# A minibinder for ribonuclease P protein component 4

The target was ribonuclease P protein component 4 from Methanomicrobiaceae, a subunit of the enzyme that trims the 5′ ends of precursor tRNAs. The site considered here was a mostly helical surface with a mixture of charged, aliphatic and aromatic side chains.

Target sequence: MAKRNDRSKQRSLAEERINRLFELAREHSGEDGSFSATCIKHARVLAMKYRIRIKKPYSRYFCRNCNSYLIPGRNAKTRIYRNRVIVTCETCGAIRRYPLPERKNTTEIPKNNAGNVMPKSNAE

Starting design, an 81-residue helical minibinder: MSEEELRRLRERIISILERGFDKFSEEMKRAVEEAIREIRKAKGAMELYDILLDLMVKAHKEGNKEGMKVLYEAMYEVERA

Modelled complex:
């Protein structure tokens, strides 16, 4: 008989650990960032191992290059520019762009900064 | 994971913790000794994740970077198994 029920249980347990790791990453993201990034790295490894897709909201809250937990206004800049949401990780400099909805600018970003409609060269 | 693979994984993790034992504070040494006893009883990779993650939180709160490196090495074995 197939072991699919056991795999579903393992994935559910893995999801619980992923959620815990993201919460630890958030709780410690105001510090030097190395522990928070380690938590994100482990969450991503668990997700890959058990074939779990990291979905919103967490999928938008970490840098895919350096695993930093992104907090707008502290280690991430969020801007709206030319119909895109632009998120810059200030830890490693990586930039990620998200499309805006065609009829509105509703996005899944945590919040807008005062400078989110300006080029990066003039960060308020 | 077979019982044999899990047994070997437990042994590798314990060896890593024992080799790095002197990198931990005296308070953490007691927690590590307790963790080793729990690792010997662990029935799967998820228990090993929980045990090591709890130690990593403690090492982080102490600011113990050398102890954290030992714990990261141990966690890597769980991740790649």
């Amino acid at each position: 008989m197939a072991k699919r029920n056991d795999r579903s249980k393992q994935r559910s347990l893995a999801e619980e650990r992923i959620n815990r790791l993201f919460e630890l990453a958030r709780e410690h993201s105001g510090e030097d960032g190395s522990f928070s990034a380690t938590c994100i790295k482990h969450a991503r490894v668990l997700a890959m191992k058990y074939r779990i897709r990291i979905k919103k909201p967490y999928s938008r809250y970490f840098c895919r290059n350096c695993n930093s937990y992104l907090i707008p206004g502290r280690n991430a800049k969020t801007r709206i520019y030319r119909n895109r949401v632009i998120v810059t990780c200030e830890t490693c400099g990586a930039i990620r762009r998200y499309p805006l909805p065609e009829r509105k600018n509703t996005t899944e970003i945590p919040k807008n900064n005062a400078g989110n409609v300006m080029p990066k060269s003039n960060a308020e | 994971m077979s019982e044999e693979e899990l047994r070997r994984l437990r042994e590798r993790i314990i060896s890593i913790l024992e080799r790095g034992f002197d990198k931990f504070s005296e308070e953490m040494k007691r927690a590590v000794e307790e963790a080793i006893r729990e690792i010997r009883k662990a029935k799967g990779a998820m228990e090993l994740y929980d045990i090591l993650l709890d130690l990593m939180v403690k090492a982080h709160k102490e600011g113990n970077k050398e102890g954290m490196k030992v714990l990261y090495e141990a966690m890597y074995e769980v991740e790649r198994a």

Each trial made one edit to the running best, which at first was the starting design. All structures and outcomes described here were predicted by a structural model, so they are plausible but have not been verified by measurement.

## The binder's C-terminus and third helix

Trial 1 made the edit A81→R. Benchmarked against the running best, the variant ranked lower for predicted binding. Position 81 was the binder's terminal residue, in a loop after helix 4, and arginine put a long, positive side chain in place of a methyl group. Neither design could be placed reliably on the target, so no contact explained the result.

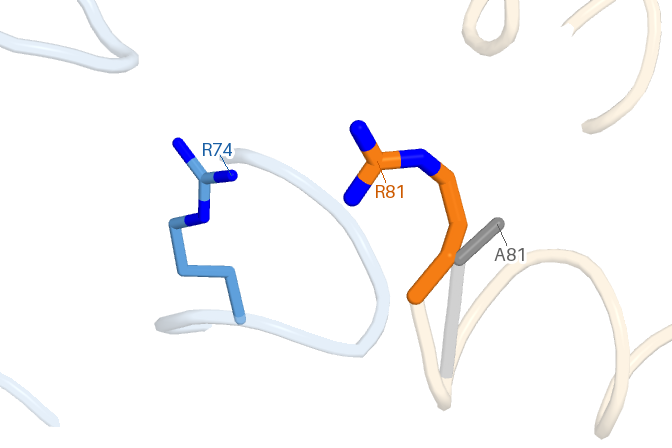
Binder edit A81→R near target R74, with the old binder laid onto the new pose, the old side chain in gray, the new one in orange and the target residue in blue. In every panel, a dashed line is a polar contact in that particular model; the text follows the consensus of the predictions, so the two can differ.

Trial 2 tested D50→S, and in the model the variant seemed to bind less strongly than the running best. The edit removed a negative charge from helix 3 and introduced a residue that is a fairly poor helix former. With the binding arrangement uncertain both before and after, the cause remained open.

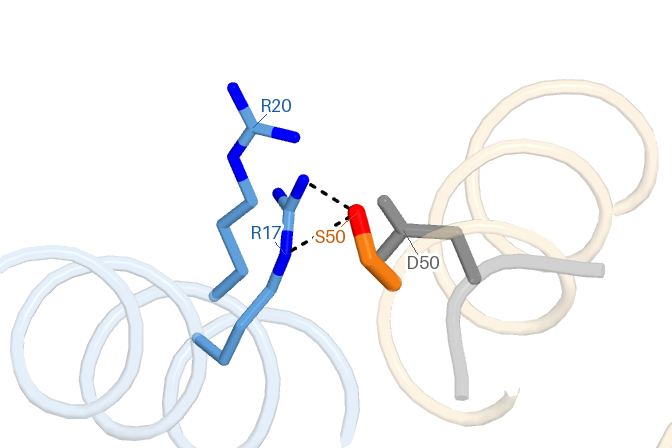
Binder edit D50→S, with target R17 and R20.

In trial 3, the predicted effect of H60→K on affinity was detrimental. A flexible, positively charged chain replaced an imidazole ring on helix 3. Again, neither version had a trustworthy position on the target from which to read contacts.

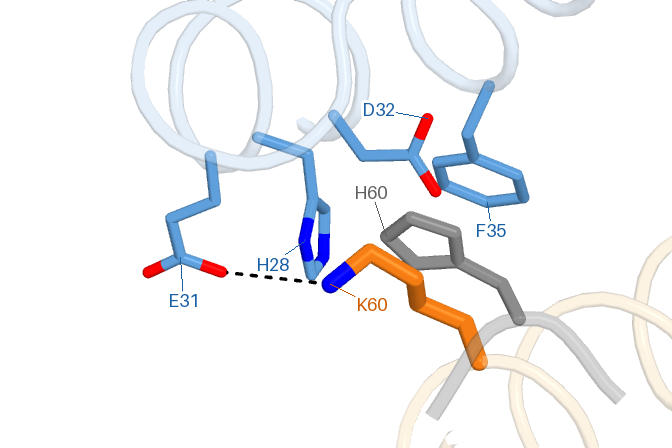
Binder edit H60→K, with target H28, E31, D32 and F35.

Trial 4 modified the binder through M46→D, and its computed affinity fell. This exchanged a long hydrophobic side chain on helix 3 for a short acidic one, but both complexes were too uncertain to show why that mattered. The starting design remained the running best.

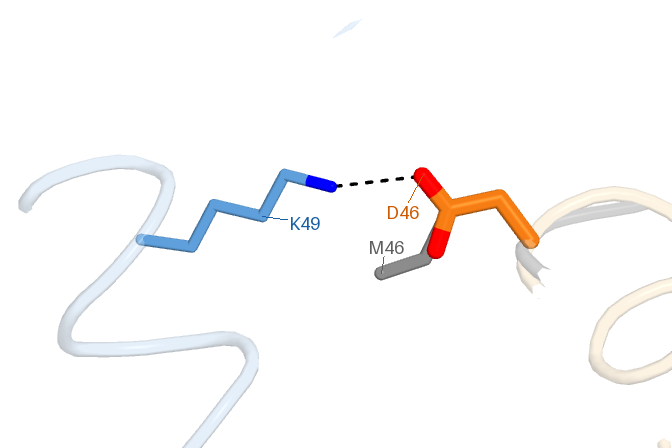
Binder edit M46→D near target K49, with the old binder laid onto the new pose.

## Toward the ends of helices 3 and 4

Trial 5 introduced E79→Y. Relative to the running best, the edit made the predicted interaction stronger. With glutamate at this helix 4 position, the binder had lacked a well-defined placement, and with tyrosine it had one. Binder Y79 rested against target V45, and its backbone formed a hydrogen bond with target K49. An aromatic ring can cover a valine's nonpolar surface far better than a carboxylate can, which may have helped settle the binder. The edit was carried forward.

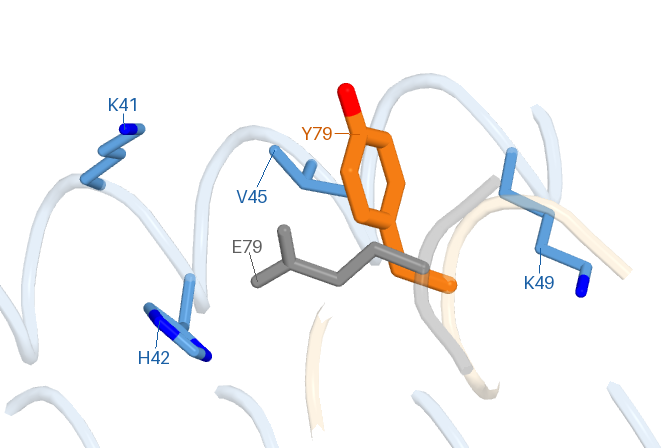
Binder edit E79→Y, with target K41, H42, V45 and K49.

Trial 6 repeated H60→K, now in the design carrying Y79. Benchmarked against the running best, the variant ranked far lower for predicted binding. Binder H60 had lain against the rings of target H28 and F35 while hydrogen bonding to target E31. With lysine, the model could no longer place the binder with confidence. Lysine might look like a natural partner for a glutamate, but the result suggested that this spot suited a compact ring able to pack and hydrogen bond at once.

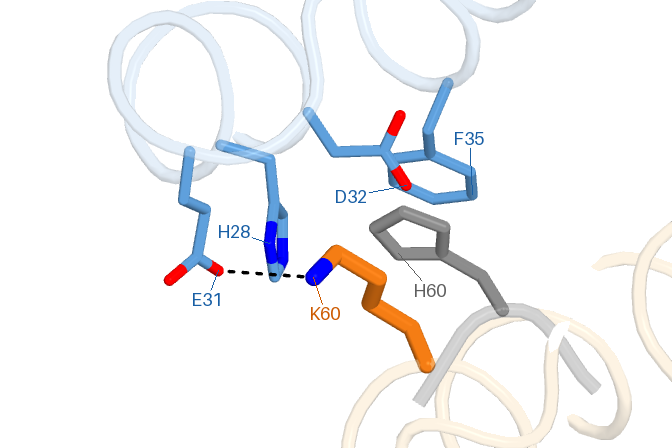
Binder edit H60→K, shown beside target H28, E31, D32 and F35.

Trial 7 tested M56→F, and the modelled variant seemed to bind less strongly than the running best. On helix 3, binder M56 had touched target H42, whereas phenylalanine met target F35. Elsewhere, binder Y49 gained contact with target R17, but binder H60 lost its hydrogen bond to target E31. The rigid ring may have shifted the helix enough to cost more than the new packing repaid, and methionine was kept.

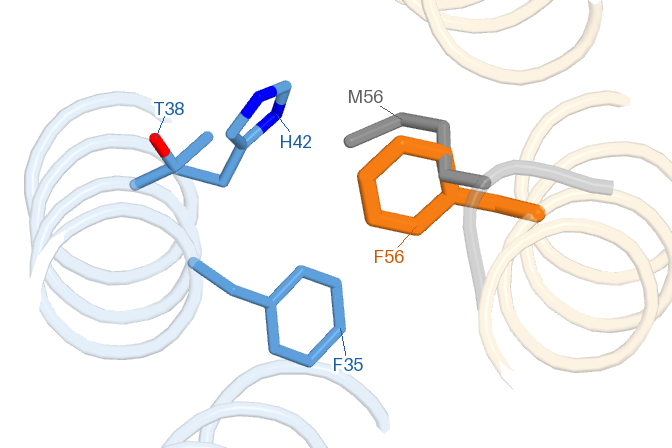
Binder edit M56→F, with target F35, T38 and H42.

In trial 8, the expected effect of A81→L on affinity was strongly detrimental. The binder's terminal alanine had only grazed target K49, yet the leucine variant had no dependable placement. So slight a contact did not explain so large a loss. Since arginine had also ranked lower here, a small residue may have suited the terminus better than a bulky one.

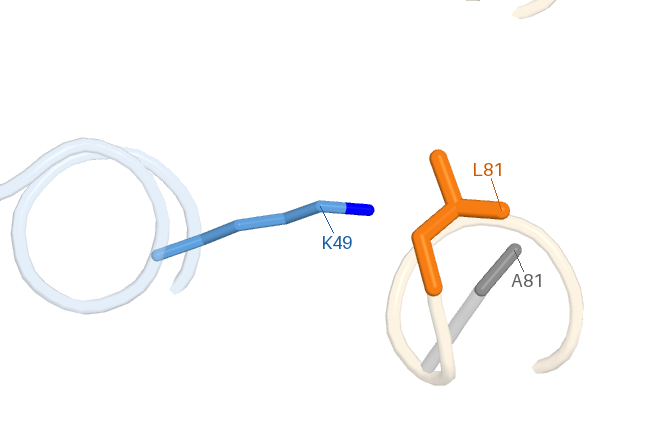
Binder edit A81→L near target K49, with the variant laid onto the earlier design's pose.

## Along the face of helix 3

Trial 9 modified the binder through M46→L, and its predicted affinity fell. Binder M46 had packed against target A14, R17 and Y50. Leucine kept the contacts with target A14 and Y50 and added L13, but no longer reached R17. Both residues are hydrophobic, so the difference probably lay in methionine's longer, unbranched chain, which can lie along the nonpolar stem of an arginine. A need for nonpolar reach would also fit the earlier result with aspartate.

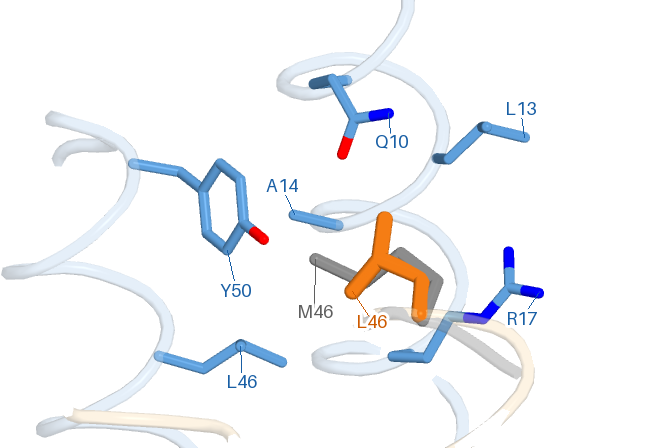
Binder edit M46→L, with target Q10, L13, A14, R17, L46 and Y50.

Trial 10 introduced V57→R. Relative to the running best, it made the computed interaction much weaker. Binder V57 had sat against target L24, a pairing of two aliphatic side chains, and with arginine the complex became uncertain. A large charged group was probably hard to accommodate there, since it would have to shed water to approach a leucine that offered no polar partner.

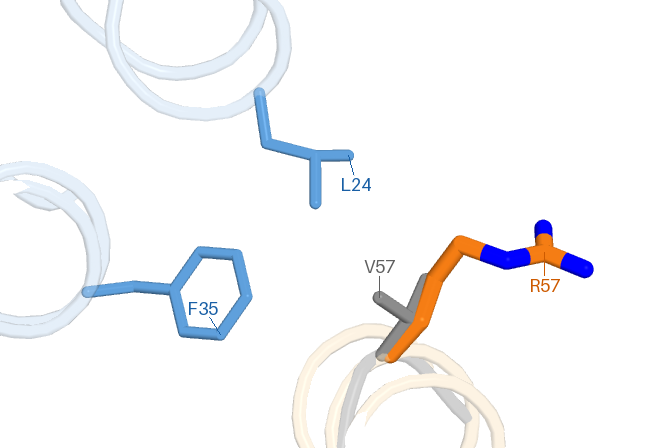
Binder edit V57→R near target L24 and F35, with the variant laid onto the earlier design's pose.

Trial 11 made the edit L53→M. Benchmarked against the running best, the variant ranked far lower for predicted binding. Binder L53 had nestled among target R20, L21 and L24, whereas the methionine variant could not be positioned reliably. This swap is usually considered conservative, so hydrophobicity alone appeared insufficient, and leucine's branched shape may have mattered. The running best still carried only E79→Y.

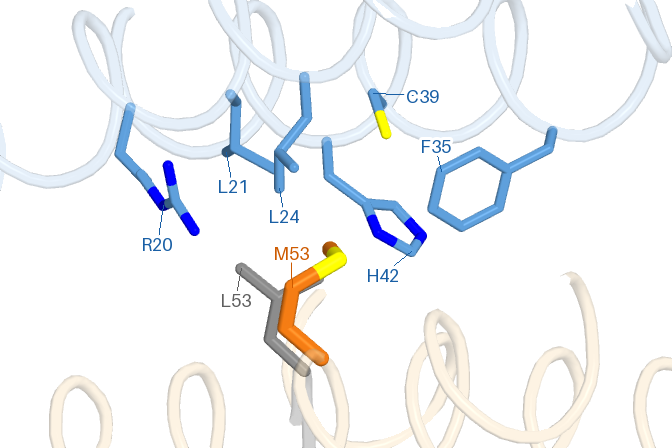
Binder edit L53→M, with target R20, L21, L24, F35, C39 and H42.

## Across helices 3 and 4

Trial 12 tested Y72→S, and in the model the variant seemed to bind much more strongly than the running best. On helix 4, binder Y72 had both packed against and hydrogen bonded to target T38. Serine formed a hydrogen bond with target H42 instead. New packing also appeared elsewhere, with binder Y76 meeting target H42 and V45, and binder Y49 meeting target R17.

One reading was that the bulky tyrosine, despite making contacts of its own, had held its neighbours away from the target. Serine kept a hydroxyl group in much less space and may have let the surfaces close together. The edit joined E79→Y in the running best.

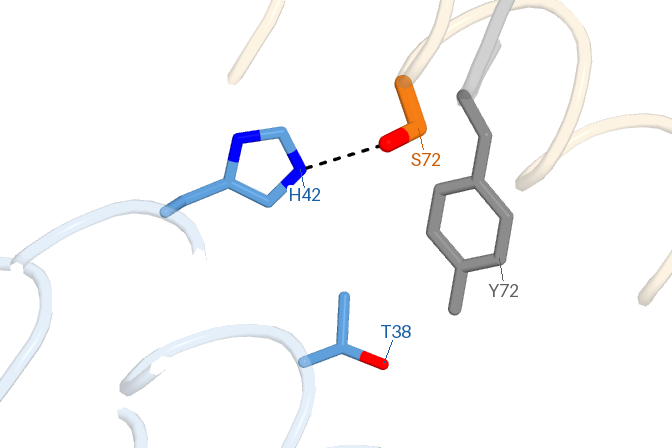
Binder edit Y72→S, with target T38 and H42.

In trial 13, the predicted effect of L53→D on affinity was severely detrimental. In the new running best, binder L53 still lay against target R20, L21 and L24, and aspartate left the binder without a clear placement. Although target arginines were nearby, such a short side chain would probably have held its charge close to the two leucines while covering little of their surface.

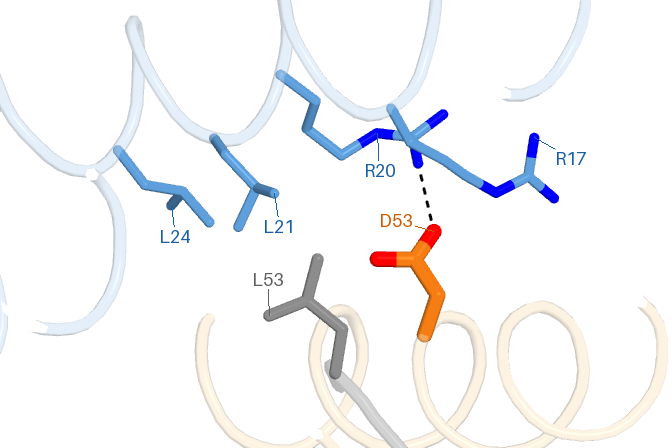
Binder edit L53→D, with target R17, R20, L21 and L24.

Trial 14 modified the binder through L53→K, and its computed affinity fell sharply. Leucine's packing against target R20, L21 and L24 again gave way to an uncertain complex. Lysine has a nonpolar stem, but it lacks leucine's branching, and its positive tip may also have been repelled by target R20.

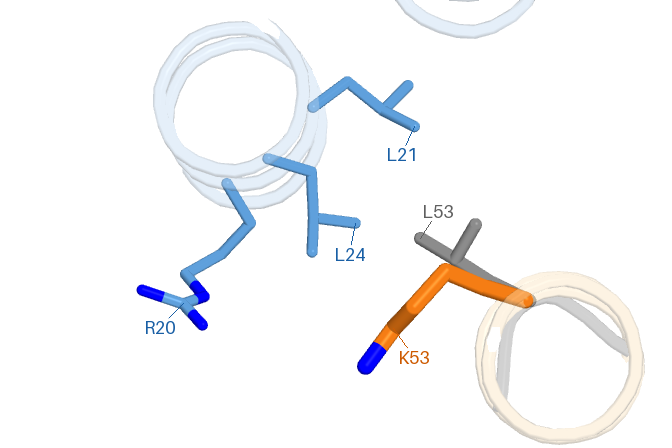
Binder edit L53→K, with target R20, L21 and L24.

Trial 15 introduced M68→V. Relative to the running best, it made the predicted interaction neither clearly stronger nor clearly weaker. Both side chains reached from helix 4 to target F35. In the variant, binder K65 gained a salt bridge with target D32, binder Y76 traded target V45 for K41, and binder Y79 lost a hydrogen bond to the backbone of target H42. These gains and losses may have roughly cancelled. The edit was not carried forward.

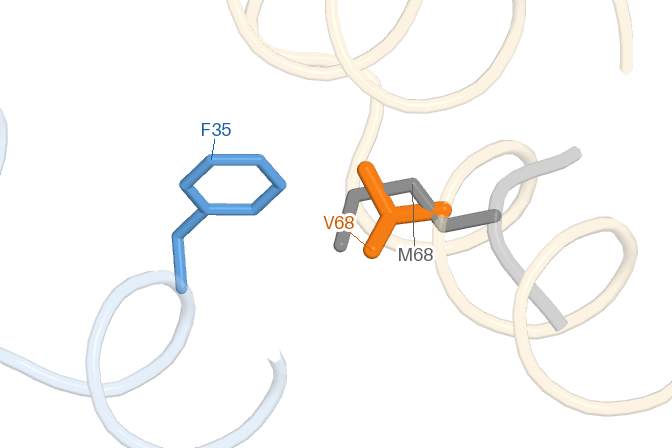
Binder edit M68→V, with target F35.

Trial 16 made the edit L53→E. Benchmarked against the running best, the variant ranked far lower for predicted binding. Glutamate replaced leucine's packing against target R20, L21 and L24 with salt bridges to target R17 and R20. Binder M56 also gained contact with target H42, and the backbone of binder Y79 gained a hydrogen bond to target K49.

Against these gains, binder M46 parted from target R17, binder Y49 parted from target L21, and binder D54 lost its salt bridge with target R20. Glutamate thus appeared to compete for arginines that already had partners while leaving a hydrophobic patch poorly covered. New salt bridges have to be weighed against whatever they displace.

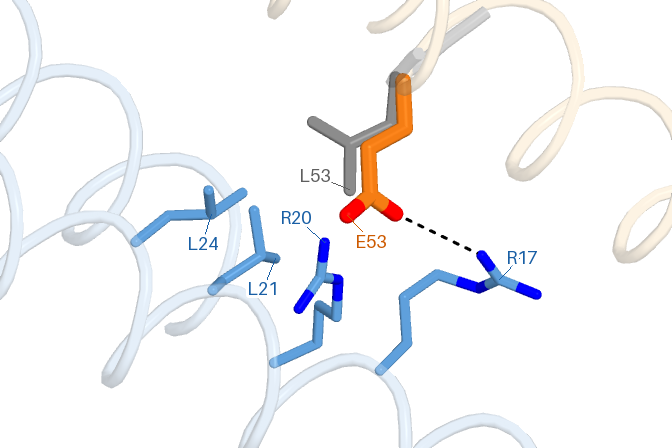
Binder edit L53→E, with target R17, R20, L21 and L24.

## The interface as a whole

The best design overall carried E79→Y and Y72→S. It ranked far above the starting design for predicted binding, and its interface was modelled with confidence.

Final design: MSEEELRRLRERIISILERGFDKFSEEMKRAVEEAIREIRKAKGAMELYDILLDLMVKAHKEGNKEGMKVLSEAMYEVYRA

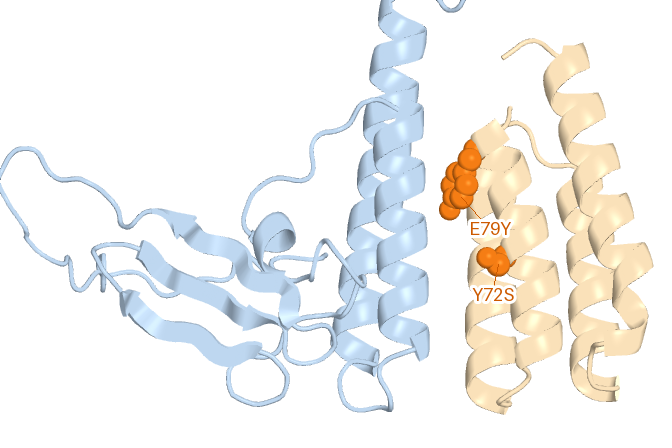
The whole final complex, with the target in pale blue, the binder in pale orange and the side chains that differ from the start, S72 and Y79, as orange spheres.

On binder helix 3, the predictions favored a row of closely fitted, mostly hydrophobic side chains. The strongest case was leucine at 53, against target R20, L21 and L24, where methionine and three charged residues all fared far worse. Methionine was preferred at 46, against target L13, A14, R17 and Y50, and at 56, which in the final design met target F35 and T38. Valine at 57 covered target L24, and histidine at 60 joined target H28, F35 and E31. Binder Y49 added packing on target R17, L21 and L46, while binder D50 and D54 formed salt bridges with target R17 and R20, respectively. Positions 49 and 54 were never edited, so their roles rested on contacts alone.

On binder helix 4, the predictions favored a small polar residue at 72, hydrogen bonded to target H42, and a tyrosine at 79. That tyrosine packed against target H42, V45 and L46 and hydrogen bonded to both the side chain and the backbone of H42. Binder M75 and Y76 gathered around the same histidine. Position 68 accepted either methionine or valine against target F35, and the terminal alanine reached target K49 through a backbone hydrogen bond.

The predictions argued against charge at binder positions 46, 53 and 57, lysine at 60, and extra bulk at 56, 72 and 81. What they favored for this target was hydrophobic packing of the right shape, acidic residues beside that packing to meet the arginines, and enough room for helix 4 to settle around target H42.